# Reading a nanobody interface on an AIG2-like protein

Target sequence: MAHEITPFFAYGTLKRGEEREKLWPARPLTVVTAFTQGRLYELGEYPGLVHGEDRIQGELWIFKHRDAANVLKALDEIEGYPRLYGREELPCETFDGQEISATTYLYADPDKLTDERRILPDENGVVVWKRQSIW

Starting nanobody: QVQLQESGGGLVQAGGSLRLSCKASGITLSDFVATWYRQAPGKERELVALIYGEIIILTVDSVKGRFTISRDNVQNTVYLEMNNLKPEDTAVYYCNAFDDDDDPEYWGQGTQVTVSS

Folding the sequences together gives this model.
């Protein structure tokens, strides 16, 4: 059954090596690099994802179904759902071409999304957020 | 009695290939999430590949493009094809199957893979 595992797509501070990685409330089965379509903005200390056609690199955090409700509850609090971020299932793709839909938090405030803040694709057409460079 | 029996391990030179098998008895493996884990000396056990149904197939970043998980429902067996093996792939590989949250979850006894330079 598709309900034996529950994936979440992380593109910002919850990623491995980023500031909020420790806030996941359960240990995942695994974390893999994955991509979704969207448009990503730098908001200073965190990014905002909205719908779009850019190739956004992030991570699929895969949990056993038993952890799904606890993870969702914790992420809703972390992301300020629904006021700061909404959420929906987005199609994601792994490096191996596996497609899997994952719960993804989408930024709710369009007024902060200026062209200056848009994170542009690299030479391979991939958009990825990392903590803002000081320089 | 549920058993998961791994086979196919051994010693192989870097760049080589192995195919691991995990044959299940006492359960119908296609009803489960089947996974391969590995544990290298002094390290925690880590998932390397997962298959669930005909739709979900995942491999971890460290084995991307080199390992492929698959299943044969007639033989009730899951496979891990390992290509372009590296010394860091040296580990005991375990087959695992789970259905609901904690219960039931089953483990094989493991098969050693040793990759020499």
């Amino acid at each position: 059954m598709a309900h034996e595992i529950t994936p979440f797509f992380a593109y910002g501070t919850l990623k491995r090596g980023e500031e909020r990685e420790k806030l996941w409330p359960a240990r995942p089965l695994t974390v893999v690099t994955a991509f979704t379509q969207g448009r990503l903005y730098e908001l200073g200390e965190y990014p905002g994802l909205v719908h779009g056609e850019d190739r956004i690199q992030g991570e699929l955090w895969i949990f056993k179904h038993r952890d799904a409700a606890n993870v969702l509850k914790a992420l809703d609090e972390i992301e300020g759902y629904p006021r700061l971020y909404g959420r929906e299932e987005l199609p994601c793709e792994t490096f191996d071409g596996q497609e899997i839909s994952a719960t993804t938090y989408l930024y709710a405030d369009p007024d902060k999304l200026t062209d200056e803040r848009r994170i542009l694709p690299d030479e391979n057409g991939v958009v990825v957020w990392k903590r803002q460079s000081i320089w | 009695q549920v058993q998961l029996q791994e086979s196919g391990g051994g010693l192989v030179q870097a760049g080589g290939s192995l195919r691991l098998s995990c044959k299940a008895s006492g359960i119908t493996l296609s009803d489960f999430v089947a996974t391969w884990y590995r544990q290298a000396p002094g390290k925690e056990r880590e998932l390397v590949a997962l298959i669930y149904g005909e739709i979900i197939i995942l491999t971890v970043d460290s084995v991307k493009g080199r390992f492929t998980i698959s299943r044969d429902n007639v033989q009730n067996t899951v496979y891990l094809e390992m290509n372009n093996l590296k010394p860091e792939d040296t580990a005991v590989y375990y087959c695992n199957a789970f259905d609901d949250d904690d219960d039931p979850e089953y483990w094989g006894q493991g098969t050693q893979v040793t990759v020499s330079s």

The target is a gamma-glutamylcyclotransferase AIG2-like domain-containing protein from Pirellulaceae, possibly just one domain of it. The site spans its N-terminal residues, strand residues including L29, I62, K64 and I100, and nearby loops and helix. Numbering runs sequentially along each chain, not by an antibody scheme.

All structures and binding changes here are computed by a model, not measured. Each round edits the nanobody and is compared with the best design so far, the incumbent.

## CDR2 and CDR3 at the target's N-terminus

Round 1. L50 in CDR2 rests on target I5, while D101 in CDR3 grazes target H65. What does L50S/D101P do?

Result: Predicted affinity falls sharply, and the model finds no reliable pose. Serine may give up useful hydrophobic packing, or proline may distort CDR3.

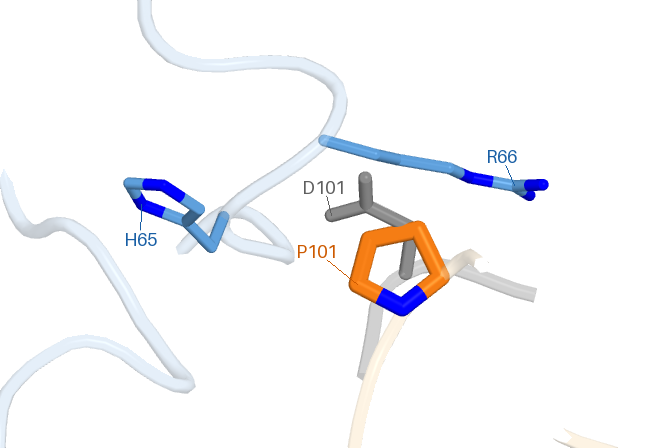
D101P near target H65 and R66, overlaid on the earlier pose, with the old side chain gray, the new one orange and target residues blue. Each close-up shows one of several predicted models, with close polar atoms joined by dashes; the text counts only contacts that most of the models share.

Round 2. Y52 lies against target A2 and E4 and hydrogen-bonds to the backbone of M1 and A2. G53 has no steady partner, I56 touches target I5 and I100, and F98 touches target L29 and K64. How does Y52K/G53T/I56L/F98W fare?

Result: Predicted binding is improved, making this the incumbent. K52 forms a salt bridge with target E4, L56 meets A2 and I5, and T53 stays free. W98 keeps its predecessor's partners and adds target E4 and I5. Charge pairing and a broader ring are both plausible contributors.

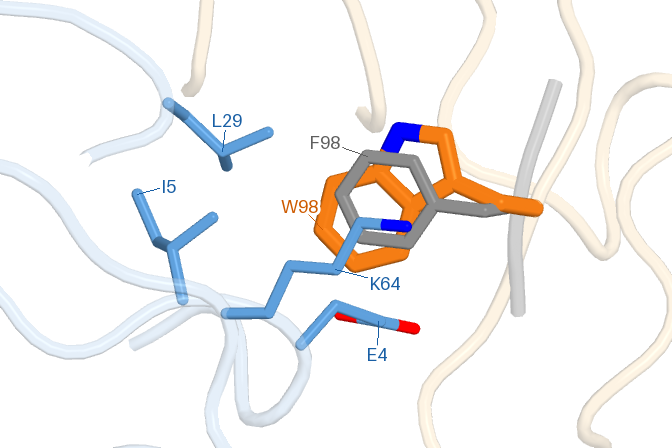
F98W among target E4, I5, L29 and K64.

Round 3. V33 in CDR1 sits against target E4, and D102 in CDR3 now only brushes target R66. What follows from V33A/D102L?

Result: The pair is predicted to weaken binding greatly. Neither new residue holds a contact, and W98 and D100 also lose target E4. Valine's bulk may help seat its neighbors there.

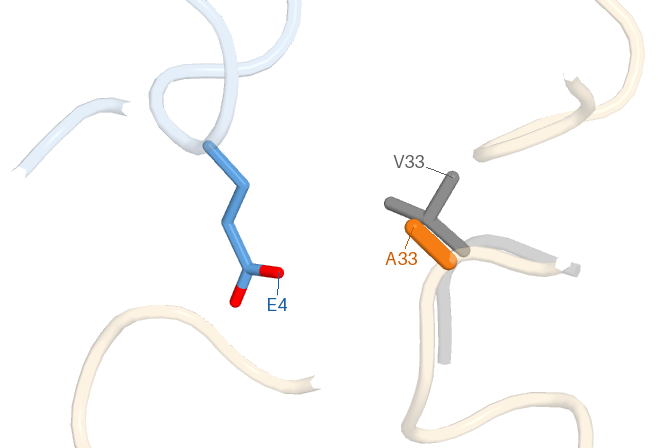
V33A beside target E4.

Round 4. W98 spans target E4, I5, L29 and K64. D99 skims target E4 and R66, and D102 skims R66. What about W98F/D99S/D102L?

Result: Predicted binding is essentially unchanged, and the incumbent stays. F98 reaches the same partners, S99 skims target E4, and L102 is free. Either aromatic ring seems workable, and the tolerance of D102L here casts suspicion on V33A in round 3.

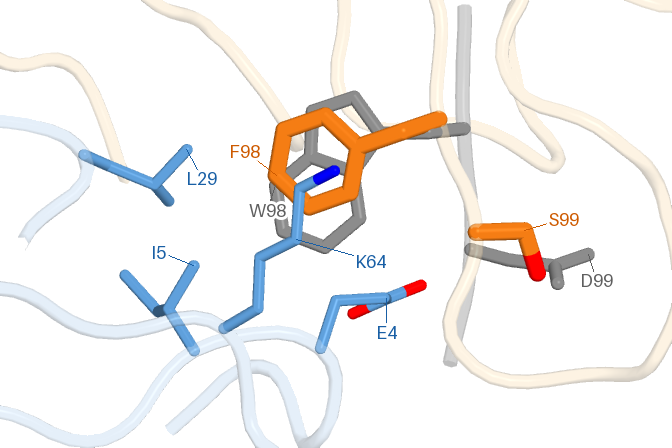
W98F and D99S with target E4, I5, L29 and K64.

Round 5. V33 touches target E4, L56 touches target A2 and I5, and W98 lies across target L29 and K64. What happens with V33R/L56T/W98E?

Result: Predicted affinity decreases steeply. E98 gains a salt bridge to target K64, but E105 loses its own, and the ring's packing is gone. R33 meets target H3 and L29 while bringing positive charge near K64, and T56 hardly reaches the target. A relocated salt bridge probably cannot repay the lost packing.

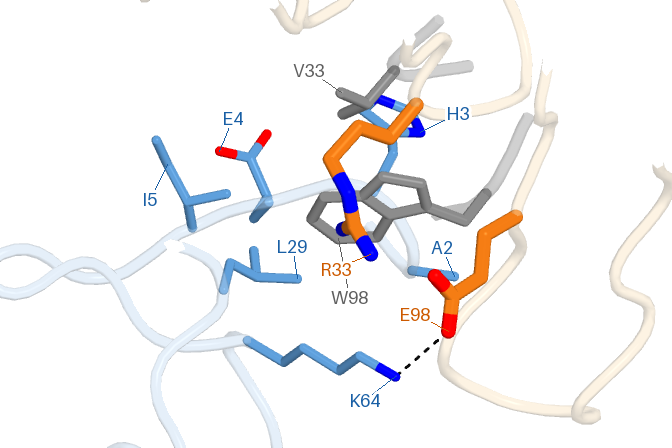
W98E and V33R with target H3, E4, I5, L29 and K64.

Round 6. In CDR3, D100 leans on target E4 and H65, and D103 has no lasting contact. How does D100P/D103T compare?

Result: Predicted binding is reduced. P100 keeps target E4 but loses H65, and T103 remains unengaged. The lost contact or a stiffer loop could be responsible.

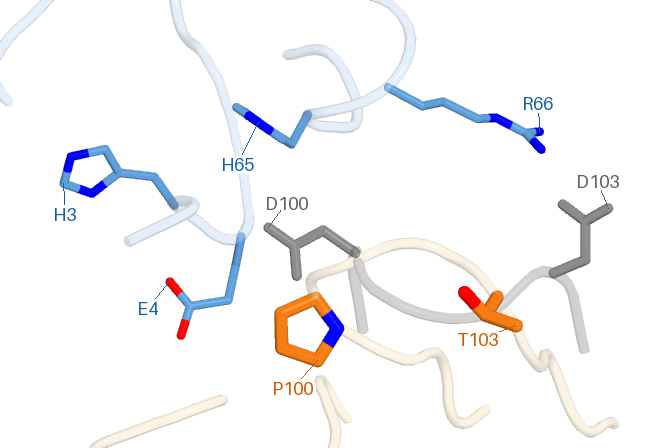
D100P and D103T near target H3, E4, H65 and R66.

Round 7. V33 and W98 share target E4, W98 also covers I5, L29 and K64, and D102 grazes target R66. What does the model make of V33K/W98H/D102E?

Result: This variant is much less likely to bind, by the model, and has no dependable pose. Lysine might suit target E4 in charge yet be too long for the space, and histidine offers a smaller, more polar ring.

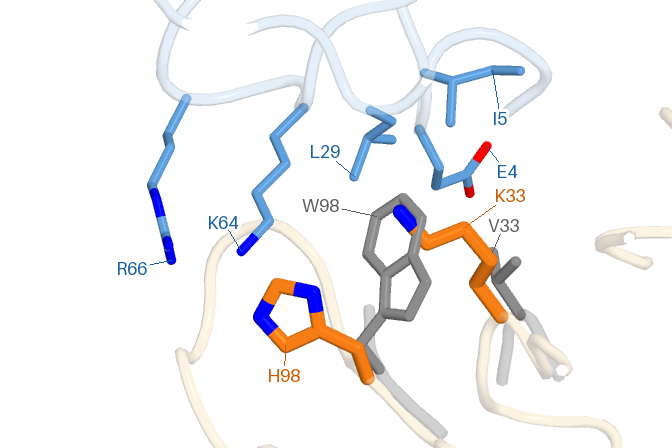
W98H and V33K with target E4, I5, L29 and K64.

## CDR2 along the target's strands

Round 8. L56 contacts target A2 and I5, I57 makes a backbone hydrogen bond to target Q98, and L58 rests on target I62 and I100. Where does L56E/I57P/L58E lead?

Result: Predicted affinity drops a long way, with no trustworthy pose. Glutamates are likely costly against isoleucines, and proline, which has no backbone NH, may disturb the hydrogen bonding.

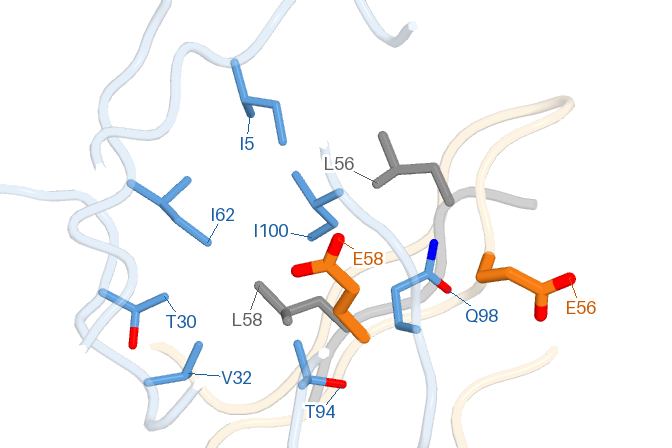
L58E and L56E, overlaid on the earlier pose, near target I5, I62, Q98 and I100.

Round 9. Take again I57, bonded to target Q98, L58 on target I62 and I100, and D102 at the edge of target R66. What does I57Q/L58F/D102Y do?

Result: Predicted binding is greatly reduced. Yet Q57 keeps the backbone bond, F58 adds target T94 and Q98, and Y102 merely drifts out of contact. Framework D61 loses its touch on target F95, but it does so in round 4 too. The contacts do not explain this result.

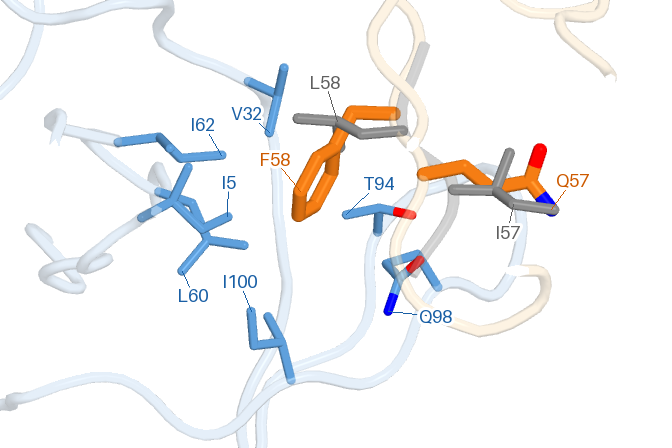
L58F and I57Q with target I62, T94, Q98 and I100.

## CDR1 and CDR3 around target E4 and K64

Round 10. V33 meets target E4, L58 meets I62 and I100, W98 meets E4, I5, L29 and K64, and D102 brushes R66. How does V33A/L58I/W98F/D102E turn out?

Result: Predicted affinity decreases. A33 still reaches target E4, but I58 keeps only I62, F98 keeps only E4 and K64, and E102 has no partner. Shrinking positions 33 and 98 together may loosen the fit.

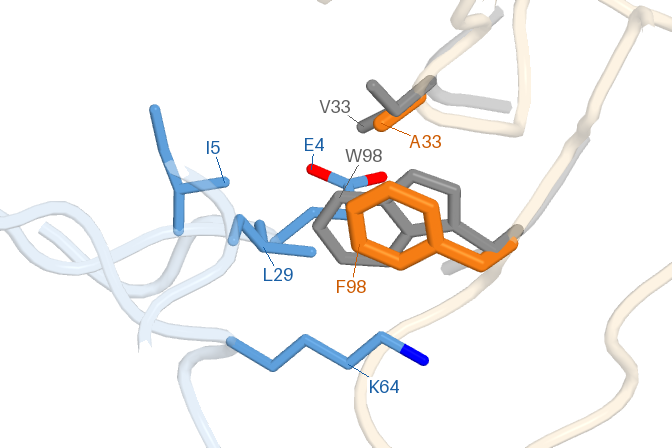
W98F and V33A with target E4, I5, L29 and K64.

Round 11. W98 packs against target K64 and its neighbors, while E105 forms a salt bridge with that lysine. What comes of W98D/E105Q?

Result: The model predicts far weaker binding and cannot settle on a pose. Losing the ring and the existing charge pair together probably outweighs anything aspartate offers target K64.

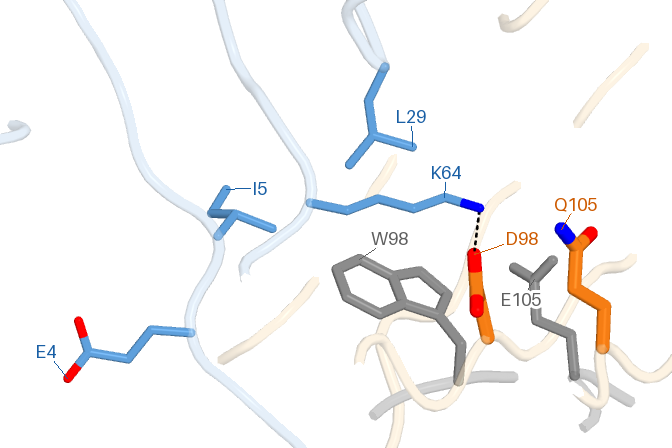
W98D and E105Q with target E4, I5, L29 and K64.

## The CDR2 turn and its neighbors

Round 12. E54 has no steady contact, L58 lies on target I62 and I100, and D99 skims target E4 and R66. What is the effect of E54D/L58I/D99S?

Result: Predicted affinity rises, and this becomes the incumbent. D54 stays free, I58 touches target I62, S99 skims E4, and T59 loses its hydrogen bond to target D96. The contacts show no obvious gain. Removing a negative charge near target E4 might help, though D99S also appears in the neutral round 4.

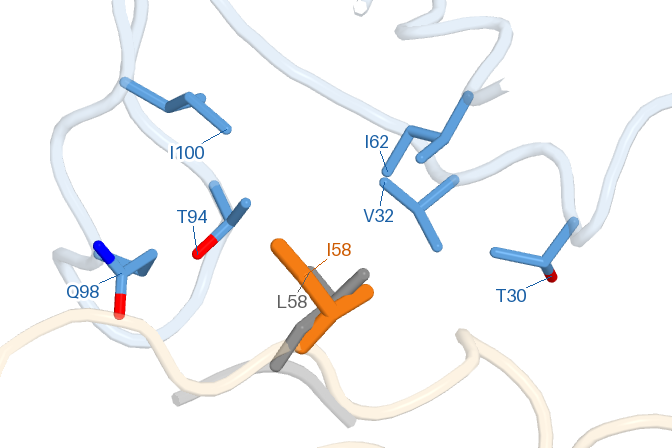
L58I with target V32, I62, T94 and I100.

Round 13. I55 makes a backbone hydrogen bond to target Q98, L56 touches target A2 and I5, and D100 now grazes target H3 and H65. What about I55L/L56F/D100Y?

Result: Predicted affinity falls. F56 meets target I5 and I100, and Y100 spreads over A2, H3, E4 and H65. However, L55 loses the backbone bond, K52 its packing on target E4, and I58 its packing on I62. The larger rings may displace their neighbors.

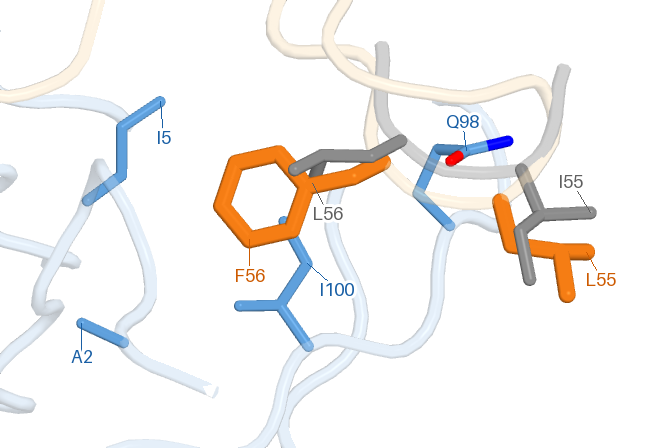
L56F and I55L with target A2, I5, Q98 and I100.

Round 14. T28 in CDR1 has no lasting partner, and I55 has its backbone bond to target Q98. How does T28S/I55G fare?

Result: The pair is predicted to strengthen binding and is carried forward as the incumbent. Neither new residue holds a contact, but CDR2 shifts. T53 now packs against and hydrogen-bonds to target E4, K52 lies on I5, and L56 trades A2 and I5 for I100. Glycine's backbone freedom may allow this, although T28S is not tested apart from it.

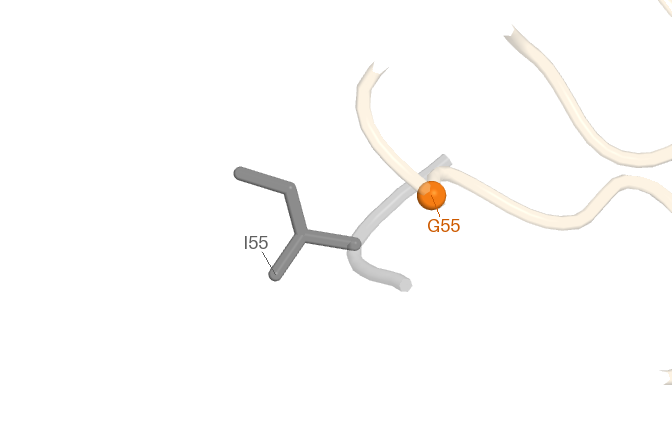
I55G, with the old binder overlaid on the new pose and no target residue near enough to draw.

Round 15. V33 touches target E4, K52 touches I5, and L56 touches I100. D100 now packs on target E4 and hydrogen-bonds to its backbone. What does V33T/K52R/L56Y/D100Q do?

Result: Predicted affinity decreases sharply. T33 adds a hydrogen bond to target E4, R52 keeps I5, and Y56 lies along Q98 to I100, bonding to the E99 backbone. Q100 loses its backbone bond and barely reaches the target. That loss may matter, but the contacts alone hardly explain so large a drop.

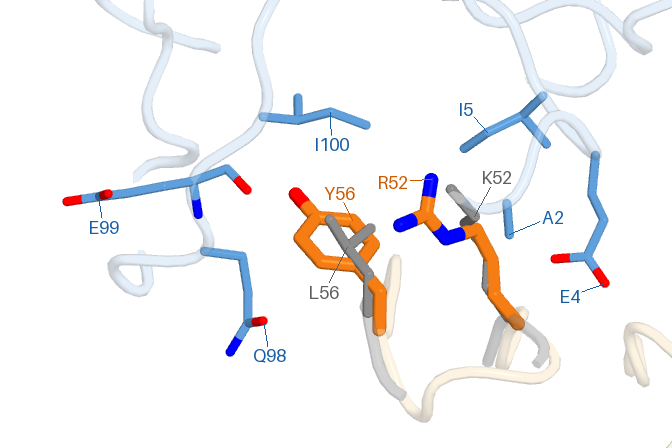
L56Y and K52R with target E4, I5, Q98, E99 and I100.

Round 16. D54 is free, L56 rests on target I100, T59 brushes target V32 and D96, and D100 bonds to the target E4 backbone. What happens with D54V/L56Y/T59M/D100Y?

Result: Predicted binding is much reduced. V54, Y56 and M59 keep the old contact pattern, while Y100 packs on target E4 without the hydrogen bond. This round shares that loss and L56Y with round 15, so either could be the cause.

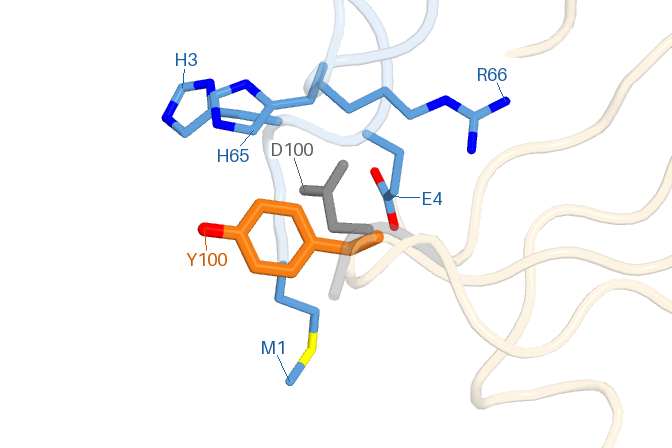
D100Y near target H3, E4, H65 and R66.

Round 17. V33, T53 and D100 all touch target E4, the latter two with hydrogen bonds, and L56 touches target I100. How does V33K/T53W/L56E/D100G compare?

Result: By the model, this variant is far less likely to bind, and no convincing pose emerges. It probably disrupts the cluster around target E4 while setting a charge against I100.

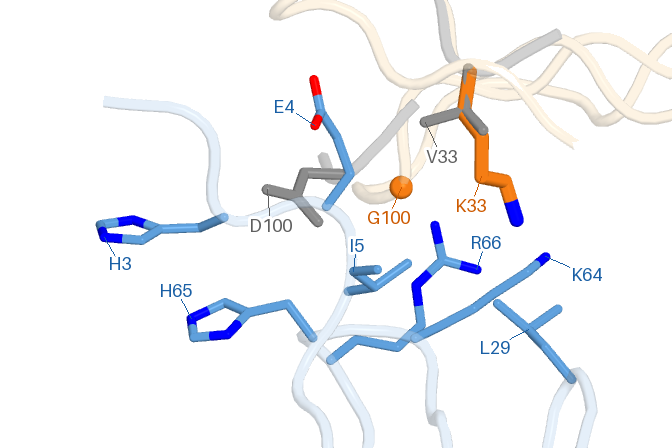
D100G and V33K, overlaid on the earlier pose, near target H3, E4, I5 and K64.

## What this target wants

The best design is the round 14 incumbent, carrying T28S/Y52K/G53T/E54D/I55G/I56L/L58I/F98W/D99S. Its predicted binding is far better than the start's, and the model is confident of its interface.

Final nanobody: QVQLQESGGGLVQAGGSLRLSCKASGISLSDFVATWYRQAPGKERELVALIKTDGLIITVDSVKGRFTISRDNVQNTVYLEMNNLKPEDTAVYYCNAWSDDDDPEYWGQGTQVTVSS

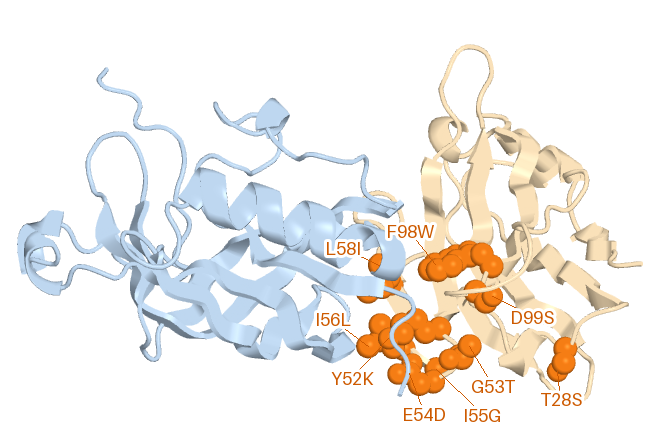
The final complex, with the target pale blue, the nanobody pale orange and side chains that differ from the start as orange spheres.

Because edits always come in groups, preferences at single positions are inferences. Around target E4 and I5, the predictions favor a compact valine at 33, lysine at 52, and the hydrogen bonds of T53 and D100. They favor an aromatic ring at 98, tryptophan or possibly phenylalanine, reaching across to target L29 and K64, with E105 pairing with that lysine.

Along the strands, they favor aliphatic side chains at 56 and 58 against target I100 and I62, the backbone bond from 57 to target Q98, and a flexible glycine at 55. The framework also contributes, though these residues are never edited: E44 and D61 form salt bridges with target R27 and R16, D61 hydrogen-bonds to target T33, L47 covers target L29 and T30, and the nanobody's K64 rests on target F95.

The predictions disfavor variants that replace V33 or D100, put polar residues at 98, place acids or bulky rings at 56 or 58, or introduce proline into these loops. Extra contacts alone are no guide to better predicted binding.